The binder covers a mostly helical surface of a YdhG-like domain-containing protein from Hyphomicrobiales, where hydrophobic side chains lie among polar and charged ones. All complexes here are modeled, so every structure and binding outcome is a prediction rather than a measurement.

Target sequence: MKSPPISAEVAAVFRNYPPSIRTCLIEVRQLIFSVAASTEEIGPLSETLKWGEPAYLTEVSKSGSTIRLGRISGQPNLCAIYFNCKTTLLDSFRAQFADVLTLSGDRAIILDPDRALPRAPLQICLLMALTYHRAKQLAIKKRARQRNAR

Starting design, a 90-residue minibinder: GKKSSEEDDFEAAQMEILLRAELRKQGFKDEKEIRDLAEAFVHLFRRFKKGGTDFISAFLYYLASLPPKEASKVLKELRAKFEKDKKARQ

In silico complex, binder last:
Amino acid sequence: MKSPPISAEVAAVFRNYPPSIRTCLIEVRQLIFSVAASTEEIGPLSETLKWGEPAYLTEVSKSGSTIRLGRISGQPNLCAIYFNCKTTLLDSFRAQFADVLTLSGDRAIILDPDRALPRAPLQICLLMALTYHRAKQLAIKKRARQRNAR
Amino acid sequence: GKKSSEEDDFEAAQMEILLRAELRKQGFKDEKEIRDLAEAFVHLFRRFKKGGTDFISAFLYYLASLPPKEASKVLKELRAKFEKDKKARQ
Repeated sequence: MKSPPISAEVAAVFRNYPPSIRTCLIEVRQLIFSVAASTEEIGPLSETLKWGEPAYLTEVSKSGSTIRLGRISGQPNLCAIYFNCKTTLLDSFRAQFADVLTLSGDRAIILDPDRALPRAPLQICLLMALTYHRAKQLAIKKRARQRNAR
Repeated sequence: GKKSSEEDDFEAAQMEILLRAELRKQGFKDEKEIRDLAEAFVHLFRRFKKGGTDFISAFLYYLASLPPKEASKVLKELRAKFEKDKKARQ
């Protein structure tokens, strides 16, 4: 599985992380691109900085909500995957994966870089985020068809 | 259950998209077949009361934990069972 090279601007942010956090978040980055590559609905990802943090957007397809990677204020040994707090994503993650993921508030999956990445539940969460708006559109379309068929 | 009908439909749509992705990962190539199967699986799984979408999530988690060859076999067996059940209802 391959991911595109990191742009110079984003690479500088990754270089400034402590080594264990850098390794963890690069692995998450690889997973984000792997999910997008295997999912036709997502299309190409845009990689940029939001508030100085690596961010992944579905600007071409508009299929998903923004994912950000970063550190946690006050917890220098941990890192996180951040999601848009206006979505219901964390509610969904909590309903499905509370026993296997560490979830904080309405915006974060907390990661311990000294532990193995929980790849299977993360893949599902990332796919849910990257197809969030597509799923809303699909649900609306199906409800409209049901109403018209009556 | 405190979920609205709209929340249930959104979660089902999420699971349908996840199932399409898993079917493609396992080597299914016909996009019409992928869409039809994913929709059918979601419809079937929603009949498991008290979190039909929770069952789909657990199923996807289970598939992700298997070697790809074994995950493909499970999906093909479900396809066969779905076609059998569809005939039985005709």

Residues of the target are labeled "target"; all others belong to the binder. Binder helix 1 runs along the target helix that carries target Met128, Ala135 and Arg143. Helix 3 lies near target Gln96 and Ala120, and helix 2 offers a few charged side chains. Each round is compared with the parent sequence, the best design up to that point.

## Round 1

Ser5 to Ile and Ala13 to Val, both in helix 1, rank far lower and are dropped. Ser5 hydrogen-bonds to target Arg143, while Ala13 nestles against target Ala135, Leu138 and Ala139. The variant cannot be placed reliably on the target. Isoleucine has no hydroxyl, and branched valine may crowd a close fit, so either could be responsible.

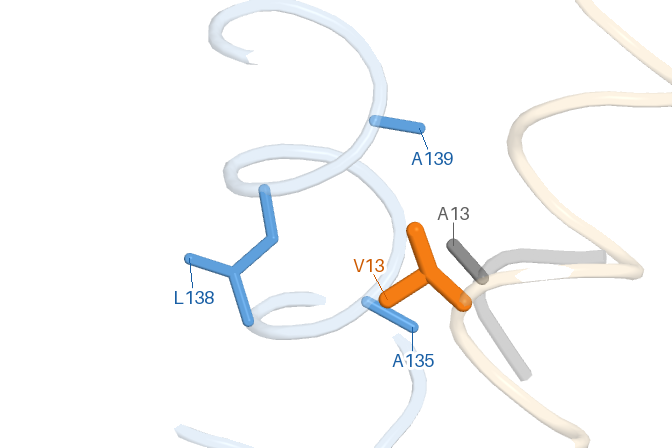
Ala13 to Val beside target Ala135, Leu138 and Ala139, with the old side chain gray, the new one orange and target residues blue. The close-ups each come from a single predicted structure, whose polar contacts are dashed; some don't hold up in repeat predictions, and the text doesn't count them.

## Round 2

Ser57 to Phe in helix 3 is computed to be favorable and enters the parent sequence. Serine hydrogen-bonds to target Gln96. Phenylalanine gives up that bond but still rests against the glutamine and also reaches target Met128. Covering that hydrophobic side chain probably outweighs the lost polar contact.

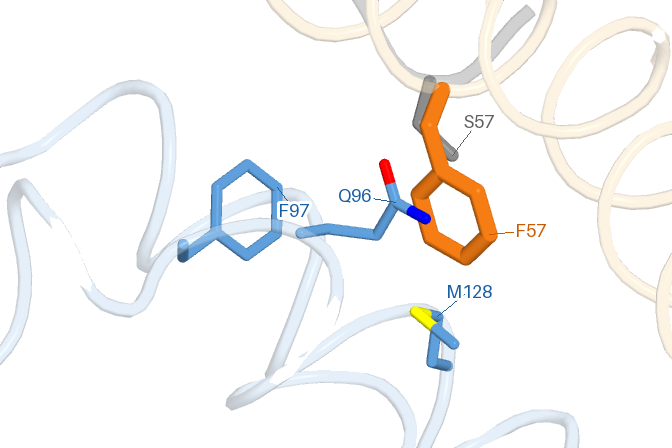
Ser57 to Phe with target Gln96, Phe97 and Met128.

## Round 3

With Phe10 to His and Leu18 to Asn in helix 1, the design ranks higher, and both carry forward. Histidine keeps the old ring's packing against target Tyr132, Ala135 and Lys136, and its nitrogens allow hydrogen bonds to the backbone of target Tyr132 and Lys136. Position 18 stays on target Leu127 but trades target Met128 for target Ile124.

Gln14 and Met15 now touch target Met128, and Glu11 hydrogen-bonds to target Ser92, although Ile17 loses target Arg134. This suggests the helix settles a little differently, but neither substitution can be credited separately.

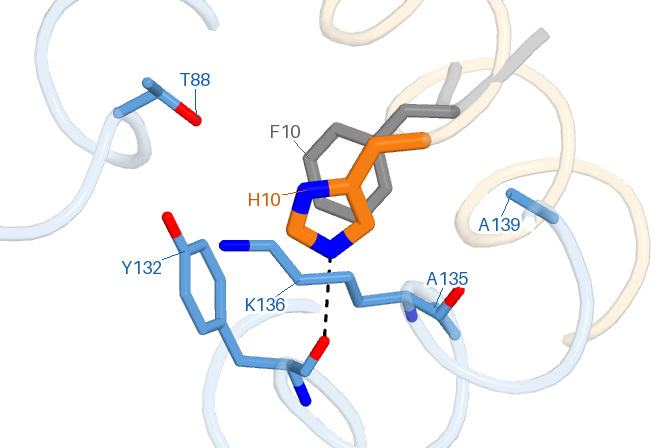
Phe10 to His with target Thr88, Tyr132, Ala135, Lys136 and Ala139.

## Round 4

Ser5 to Gln plus Glu16 to Trp, in helix 1, is computed to be strongly unfavorable, so the parent sequence stays. In the parent, Ser5 bonds to target Arg143 and Glu16 forms a salt bridge with target Lys142. The variant's placement is uncertain. Replacing that carboxylate with a bulky neutral ring is a plausible cause, though the longer side chain at position 5 may contribute.

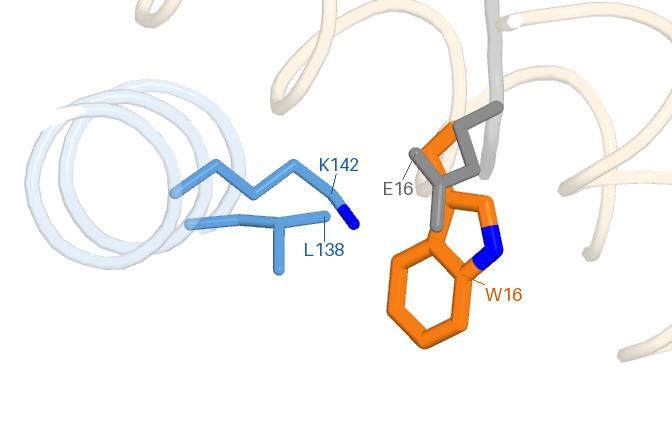
Glu16 to Trp, overlaid on the parent's pose, with target Leu138 and Lys142.

## Round 5

Glu11 to Leu in helix 1 leaves the ranking essentially unchanged and is not adopted. The hydrogen bond to target Ser92 disappears, and leucine only grazes target Ser92 and Met128. Phe57 gains contact with target Ile124. The bond appears dispensable, or its loss is offset by the new packing.

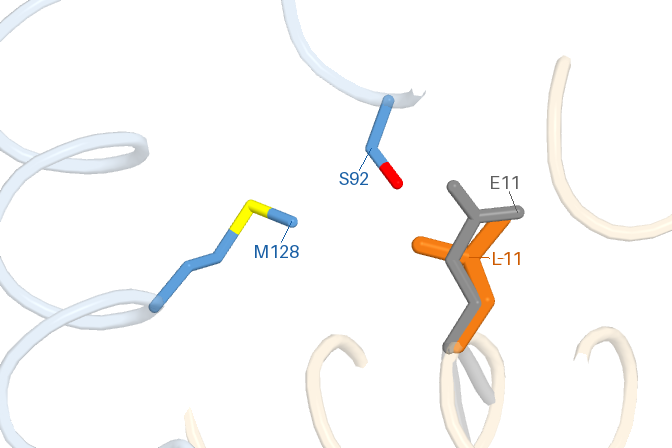
Glu11 to Leu with target Ser92 and Met128.

## Round 6

Glu39 to Lys in helix 2 and Tyr61 to Phe in helix 3 rank much lower and are discarded. Glu39 pairs with target Lys142 and Arg145, and Tyr61 lies against target Phe97 and Pro121. No dependable binding arrangement emerges for the variant. Putting a positive charge beside those basic residues seems more disruptive than removing a hydroxyl, but the effects are not separated.

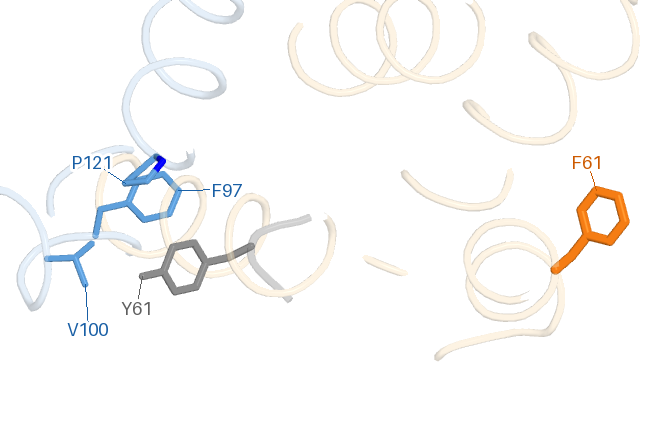
Tyr61 to Phe, overlaid on the parent's pose, with target Phe97, Val100 and Pro121.

## Round 7

The helix 1 pair Met15 to His and Ala21 to Pro is computed to be highly unfavorable and is left behind. Met15 contacts target Met128, while Ala21 just brushes target Thr39 and Leu127. The modeled complex becomes unreliable. Proline lacks the amide hydrogen a helix needs and may distort this one; histidine may also suit the methionine contact poorly.

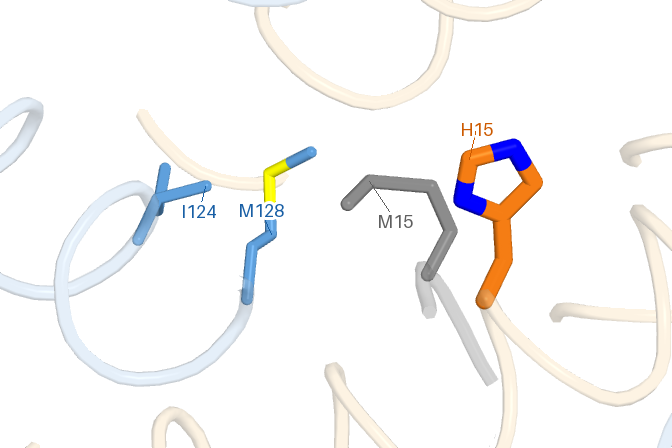
Met15 to His, overlaid on the parent's pose, with target Ile124 and Met128.

## Round 8

Changing Asp9 to Phe and Ile17 to Met in helix 1 ranks far lower, and neither is kept. Asp9 makes a salt bridge with target Arg143, and Ile17 sits against target Thr131, Ala135 and Leu138. The variant has no well-defined position on the target. Phenylalanine cannot replace the charge pair, and flexible methionine may fit less snugly.

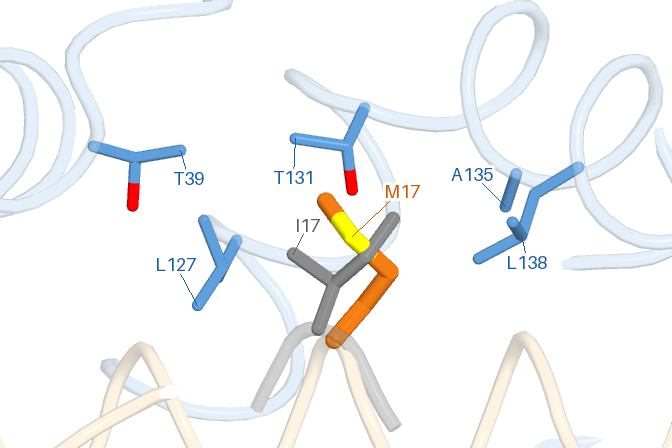
Ile17 to Met, overlaid on the parent's pose, with target Thr39, Leu127, Thr131, Ala135 and Leu138.

## Round 9

Glu16 to Gln in helix 1, together with Asp54 to His in helix 3, is computed to be very unfavorable and is rejected. The original acids engage target Lys142 and Gln96, respectively, and the variant cannot be positioned with confidence. Glutamine preserves size while removing charge, so with round 4 this hints that the salt bridge matters. Both rounds, however, include another substitution.

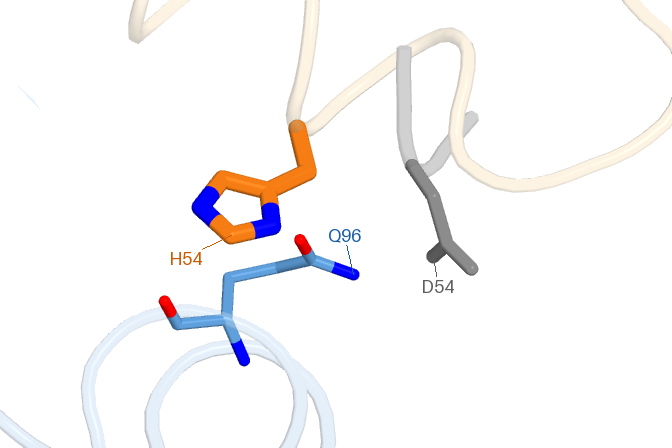
Asp54 to His, overlaid on the parent's pose, with target Gln96.

## Round 10

Ile17 to Leu in helix 1 and Tyr61 to Lys in helix 3 rank higher, giving a new parent sequence. Leucine retains target Thr131, Ala135 and Leu138 and adds target Glu41 and Arg134, perhaps because it branches farther from the backbone. Lysine loses tyrosine's contact with target Pro121 but stays against target Phe97 and hydrogen-bonds to the backbone of target Gln96. Its long hydrocarbon stem and amine tip can serve both roles. Either substitution, or both, could account for the gain.

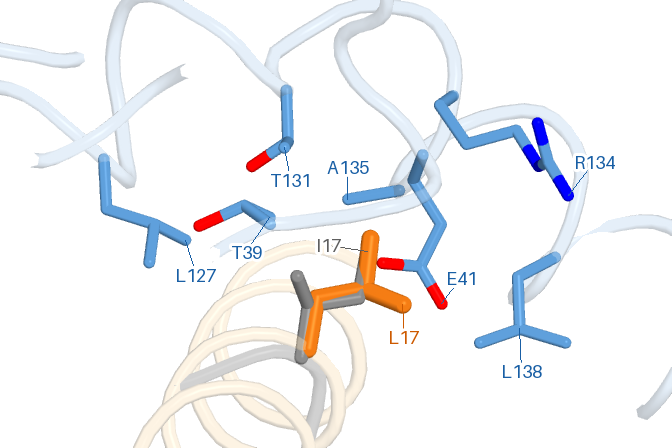
Ile17 to Leu with target Thr39, Glu41, Leu127, Thr131, Arg134, Ala135 and Leu138.

## Round 11

Glu7 to Asn and Ala13 to Trp, in helix 1, rank much lower and go no further. Position 7 only skims target Thr88 with either side chain. Tryptophan keeps alanine's neighbors and bonds to the backbone of target Leu138, while Gln14 gains a bond to the backbone of target Met128.

However, Glu16 loses its salt bridge, Leu17 loses target Arg134 and Leu138, and Arg46 comes near the like-charged target Lys142. The large ring probably makes its own contacts at its neighbors' expense.

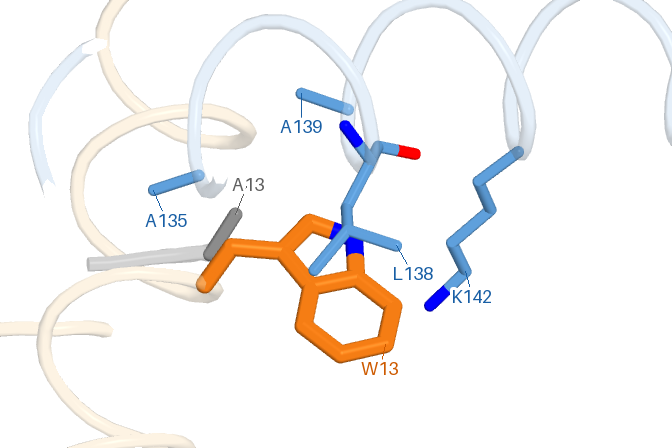
Ala13 to Trp with target Ala135, Leu138, Ala139 and Lys142.

## Round 12

On its own, Glu11 to Lys in helix 1 is computed to be unfavorable and is not retained. Lysine makes only faint contact with target Ser92, and His10 loses its bond to the backbone of target Lys136. Leucine also gave up the serine bond, without penalty, so the positive charge or the disturbance of His10 is a likelier explanation.

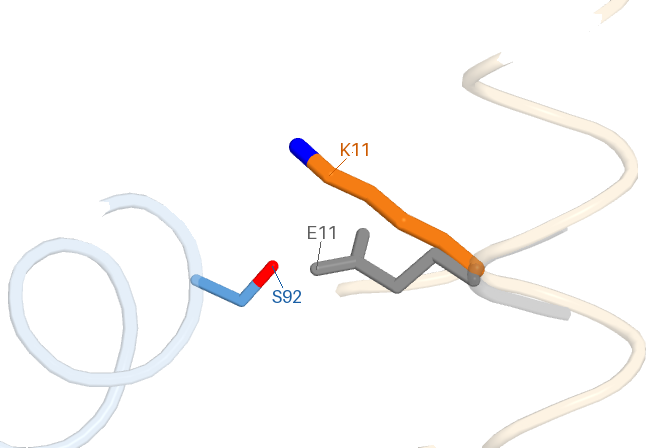
Glu11 to Lys with target Ser92.

## Round 13

Ala21 to Thr in helix 1 plus Ala64 to Val in helix 3 ranks higher, and both join the parent sequence. Alanine at position 21 simply touches target Thr39; threonine hydrogen-bonds to it and packs against target Ser38 and Leu127. Valine turns a marginal contact with target Ala120 into packing against target Ala120 and Ile124.

Glu22 and Lys25 also gain hydrogen bonds to target Gln123, and Arg24 meets target Glu40. The modest enlargements seem to fill spare room, though their individual contributions are unknown.

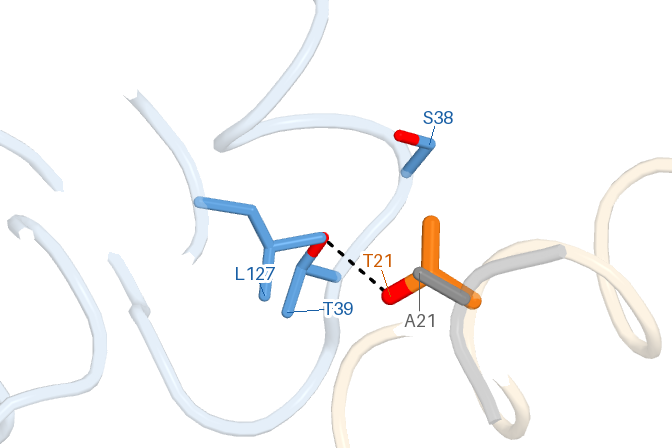
Ala21 to Thr with target Ser38, Thr39 and Leu127.

## Round 14

Ala13 to Arg in helix 1, combined with Phe57 to Tyr in helix 3, is computed to be strongly unfavorable and is set aside. Ala13 fits against target Ala135, Leu138 and Ala139, and Phe57 against target Gln96, Phe97 and Met128. The variant yields no trustworthy complex. Crowding at position 13 would agree with rounds 1 and 11, but burying tyrosine's hydroxyl could also be costly.

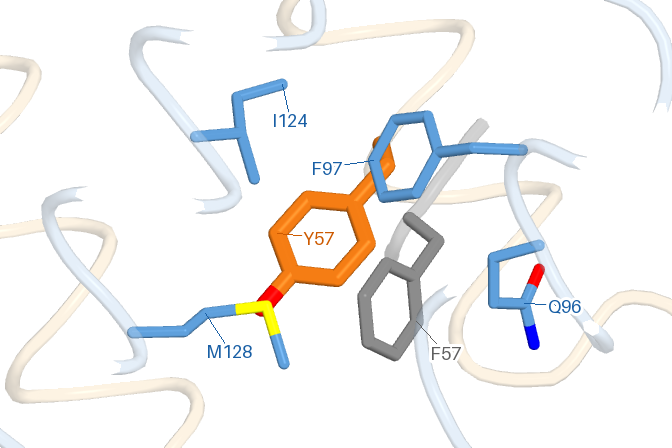
Phe57 to Tyr, overlaid on the parent's pose, with target Gln96, Phe97, Ile124 and Met128.

## Round 15

The design with Gln14 to Phe and Arg24 to Tyr in helix 1 ranks far lower, leaving the parent sequence in place. Gln14 lies against target Met128 and Ala135, while Arg24 touches target Glu40 and pairs with target Glu41. Where the variant would sit is unclear. A rigid ring may not fit at position 14, and tyrosine cannot supply arginine's charge.

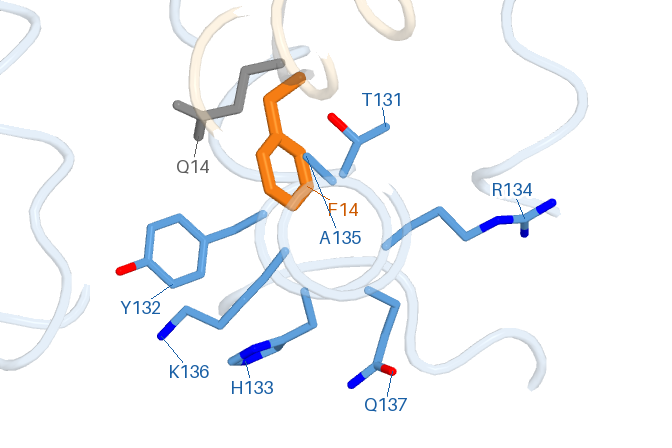
Gln14 to Phe, overlaid on the parent's pose, with target Thr131 through Gln137.

## Round 16

Glu22 to Leu alone, in helix 1, ranks much lower and is dropped. Glutamate hydrogen-bonds to target Gln123, whereas leucine finds no lasting partner. Lys25 also loses its bond to that glutamine, and Arg24 loses its packing against target Glu40. Glu22 therefore appears to support a small polar network.

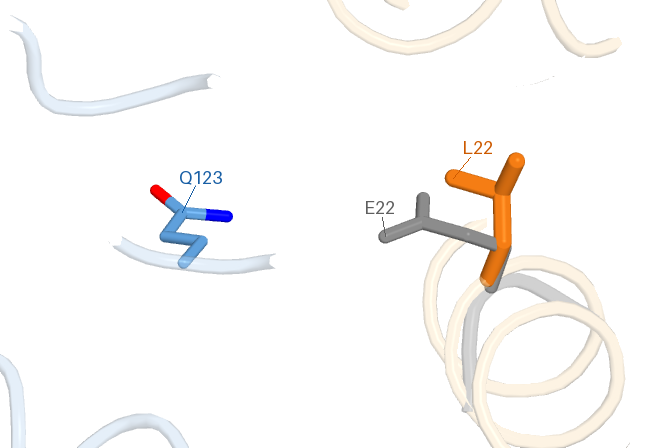
Glu22 to Leu with target Gln123.

## Round 17

Leu60 to Ile and Val64 to Phe in helix 3 are computed to be very unfavorable and are not carried forward. Position 60 still contacts target Ile124, and position 64 still contacts target Ala120 and Ile124, but the bond from Glu22 to target Gln123 is lost. Added bulk may shift that neighborhood, although the contacts explain the size of the drop only partly.

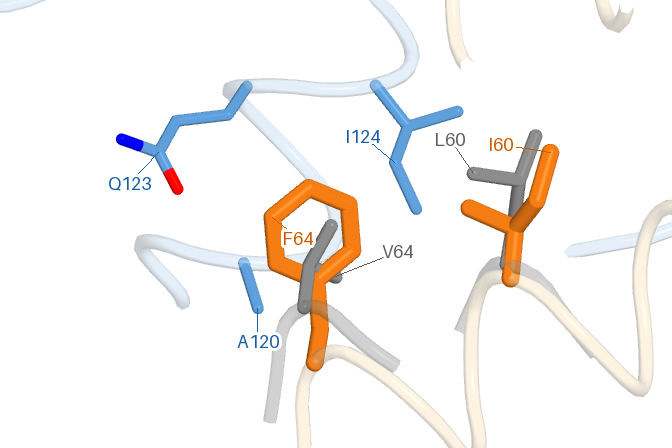
Val64 to Phe and Leu60 to Ile with target Ala120, Gln123 and Ile124.

## Round 18

Pairing Asp8 to Glu in helix 1 with Val64 to Phe in helix 3 ranks lower, and the parent sequence stands. Neither acid at position 8 has a consistent target contact. Phenylalanine keeps valine's partners, yet Glu22 and Lys25 lose target Gln123, and Ser5 loses its backbone hydrogen bond with target Arg143. Since Glu22 is disrupted in both Phe64 variants, the ring is the likely cause.

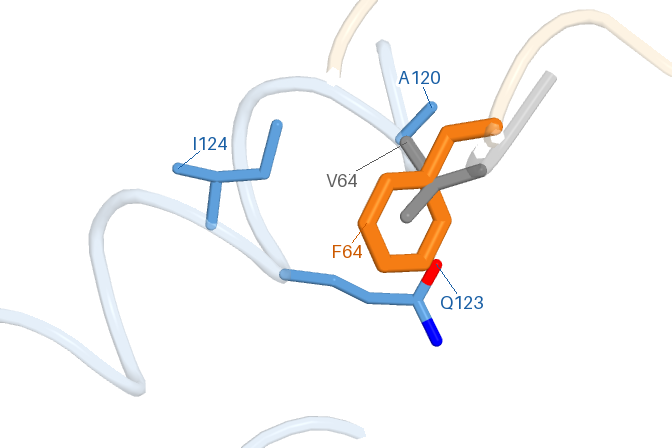
Val64 to Phe with target Ala120, Gln123 and Ile124.

## Round 19

Glu11 to Lys in helix 1 with Glu31 to Ala in helix 2 is computed to be highly unfavorable and is discarded. Alanine removes a negative charge near target Glu40, which gains a salt bridge with Arg24. But Lys11 again fails to bond to target Ser92, Glu22 loses target Gln123, and Ser5 loses its backbone bond with target Arg143. Lys11 already ranks lower alone, so the value of relieving that repulsion remains unresolved.

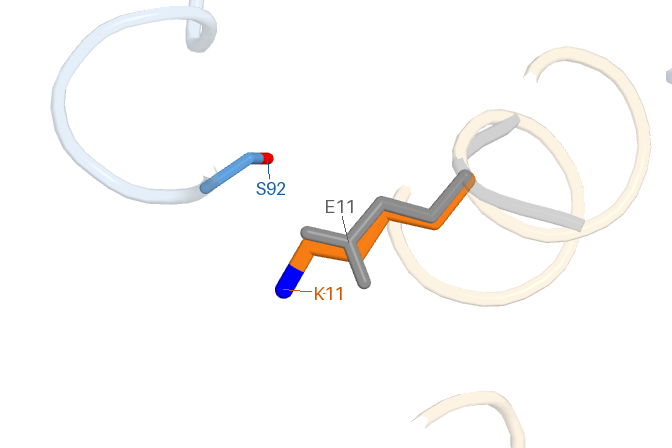
Glu11 to Lys with target Ser92.

## The final design and what the target wants

The best design is the one from round 13. It carries His10, Leu17, Asn18, Thr21, Phe57, Lys61 and Val64, ranks far higher than the starting design, and has a confidently predicted interface.

Final sequence: GKKSSEEDDHEAAQMELNLRTELRKQGFKDEKEIRDLAEAFVHLFRRFKKGGTDFIFAFLKYLVSLPPKEASKVLKELRAKFEKDKKARQ

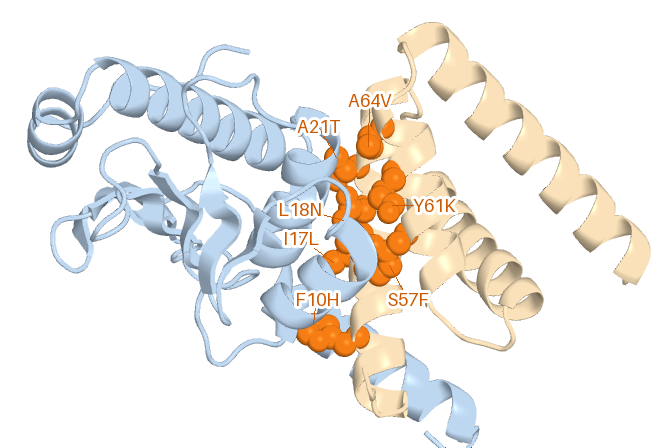
The final complex, with the target pale blue, the binder pale orange and side chains that differ from the start as orange spheres.

The predictions favor closely fitted hydrophobic side chains: small Ala13 and medium-sized Leu17 around target Ala135 and Leu138, aromatic Phe57 at target Phe97 and Met128, and Leu60 and Val64 at target Ile124. They also favor designs in which packing residues offer a polar group, as His10, Asn18, Thr21 and Lys61 do, although each arrived alongside another substitution.

Around that core, the models favor keeping Glu22 at target Gln123, the polar contact best supported by a single substitution. Evidence from paired substitutions supports Ser5 and Asp9 at target Arg143, acidic Glu16 and Glu39 at target Lys142, and basic Arg24 at target Glu41. The predictions argue against larger side chains at position 13, phenylalanine at 64, lysine at 11, proline within helix 1, and neutralizing or reversing the interface's salt-bridging charges.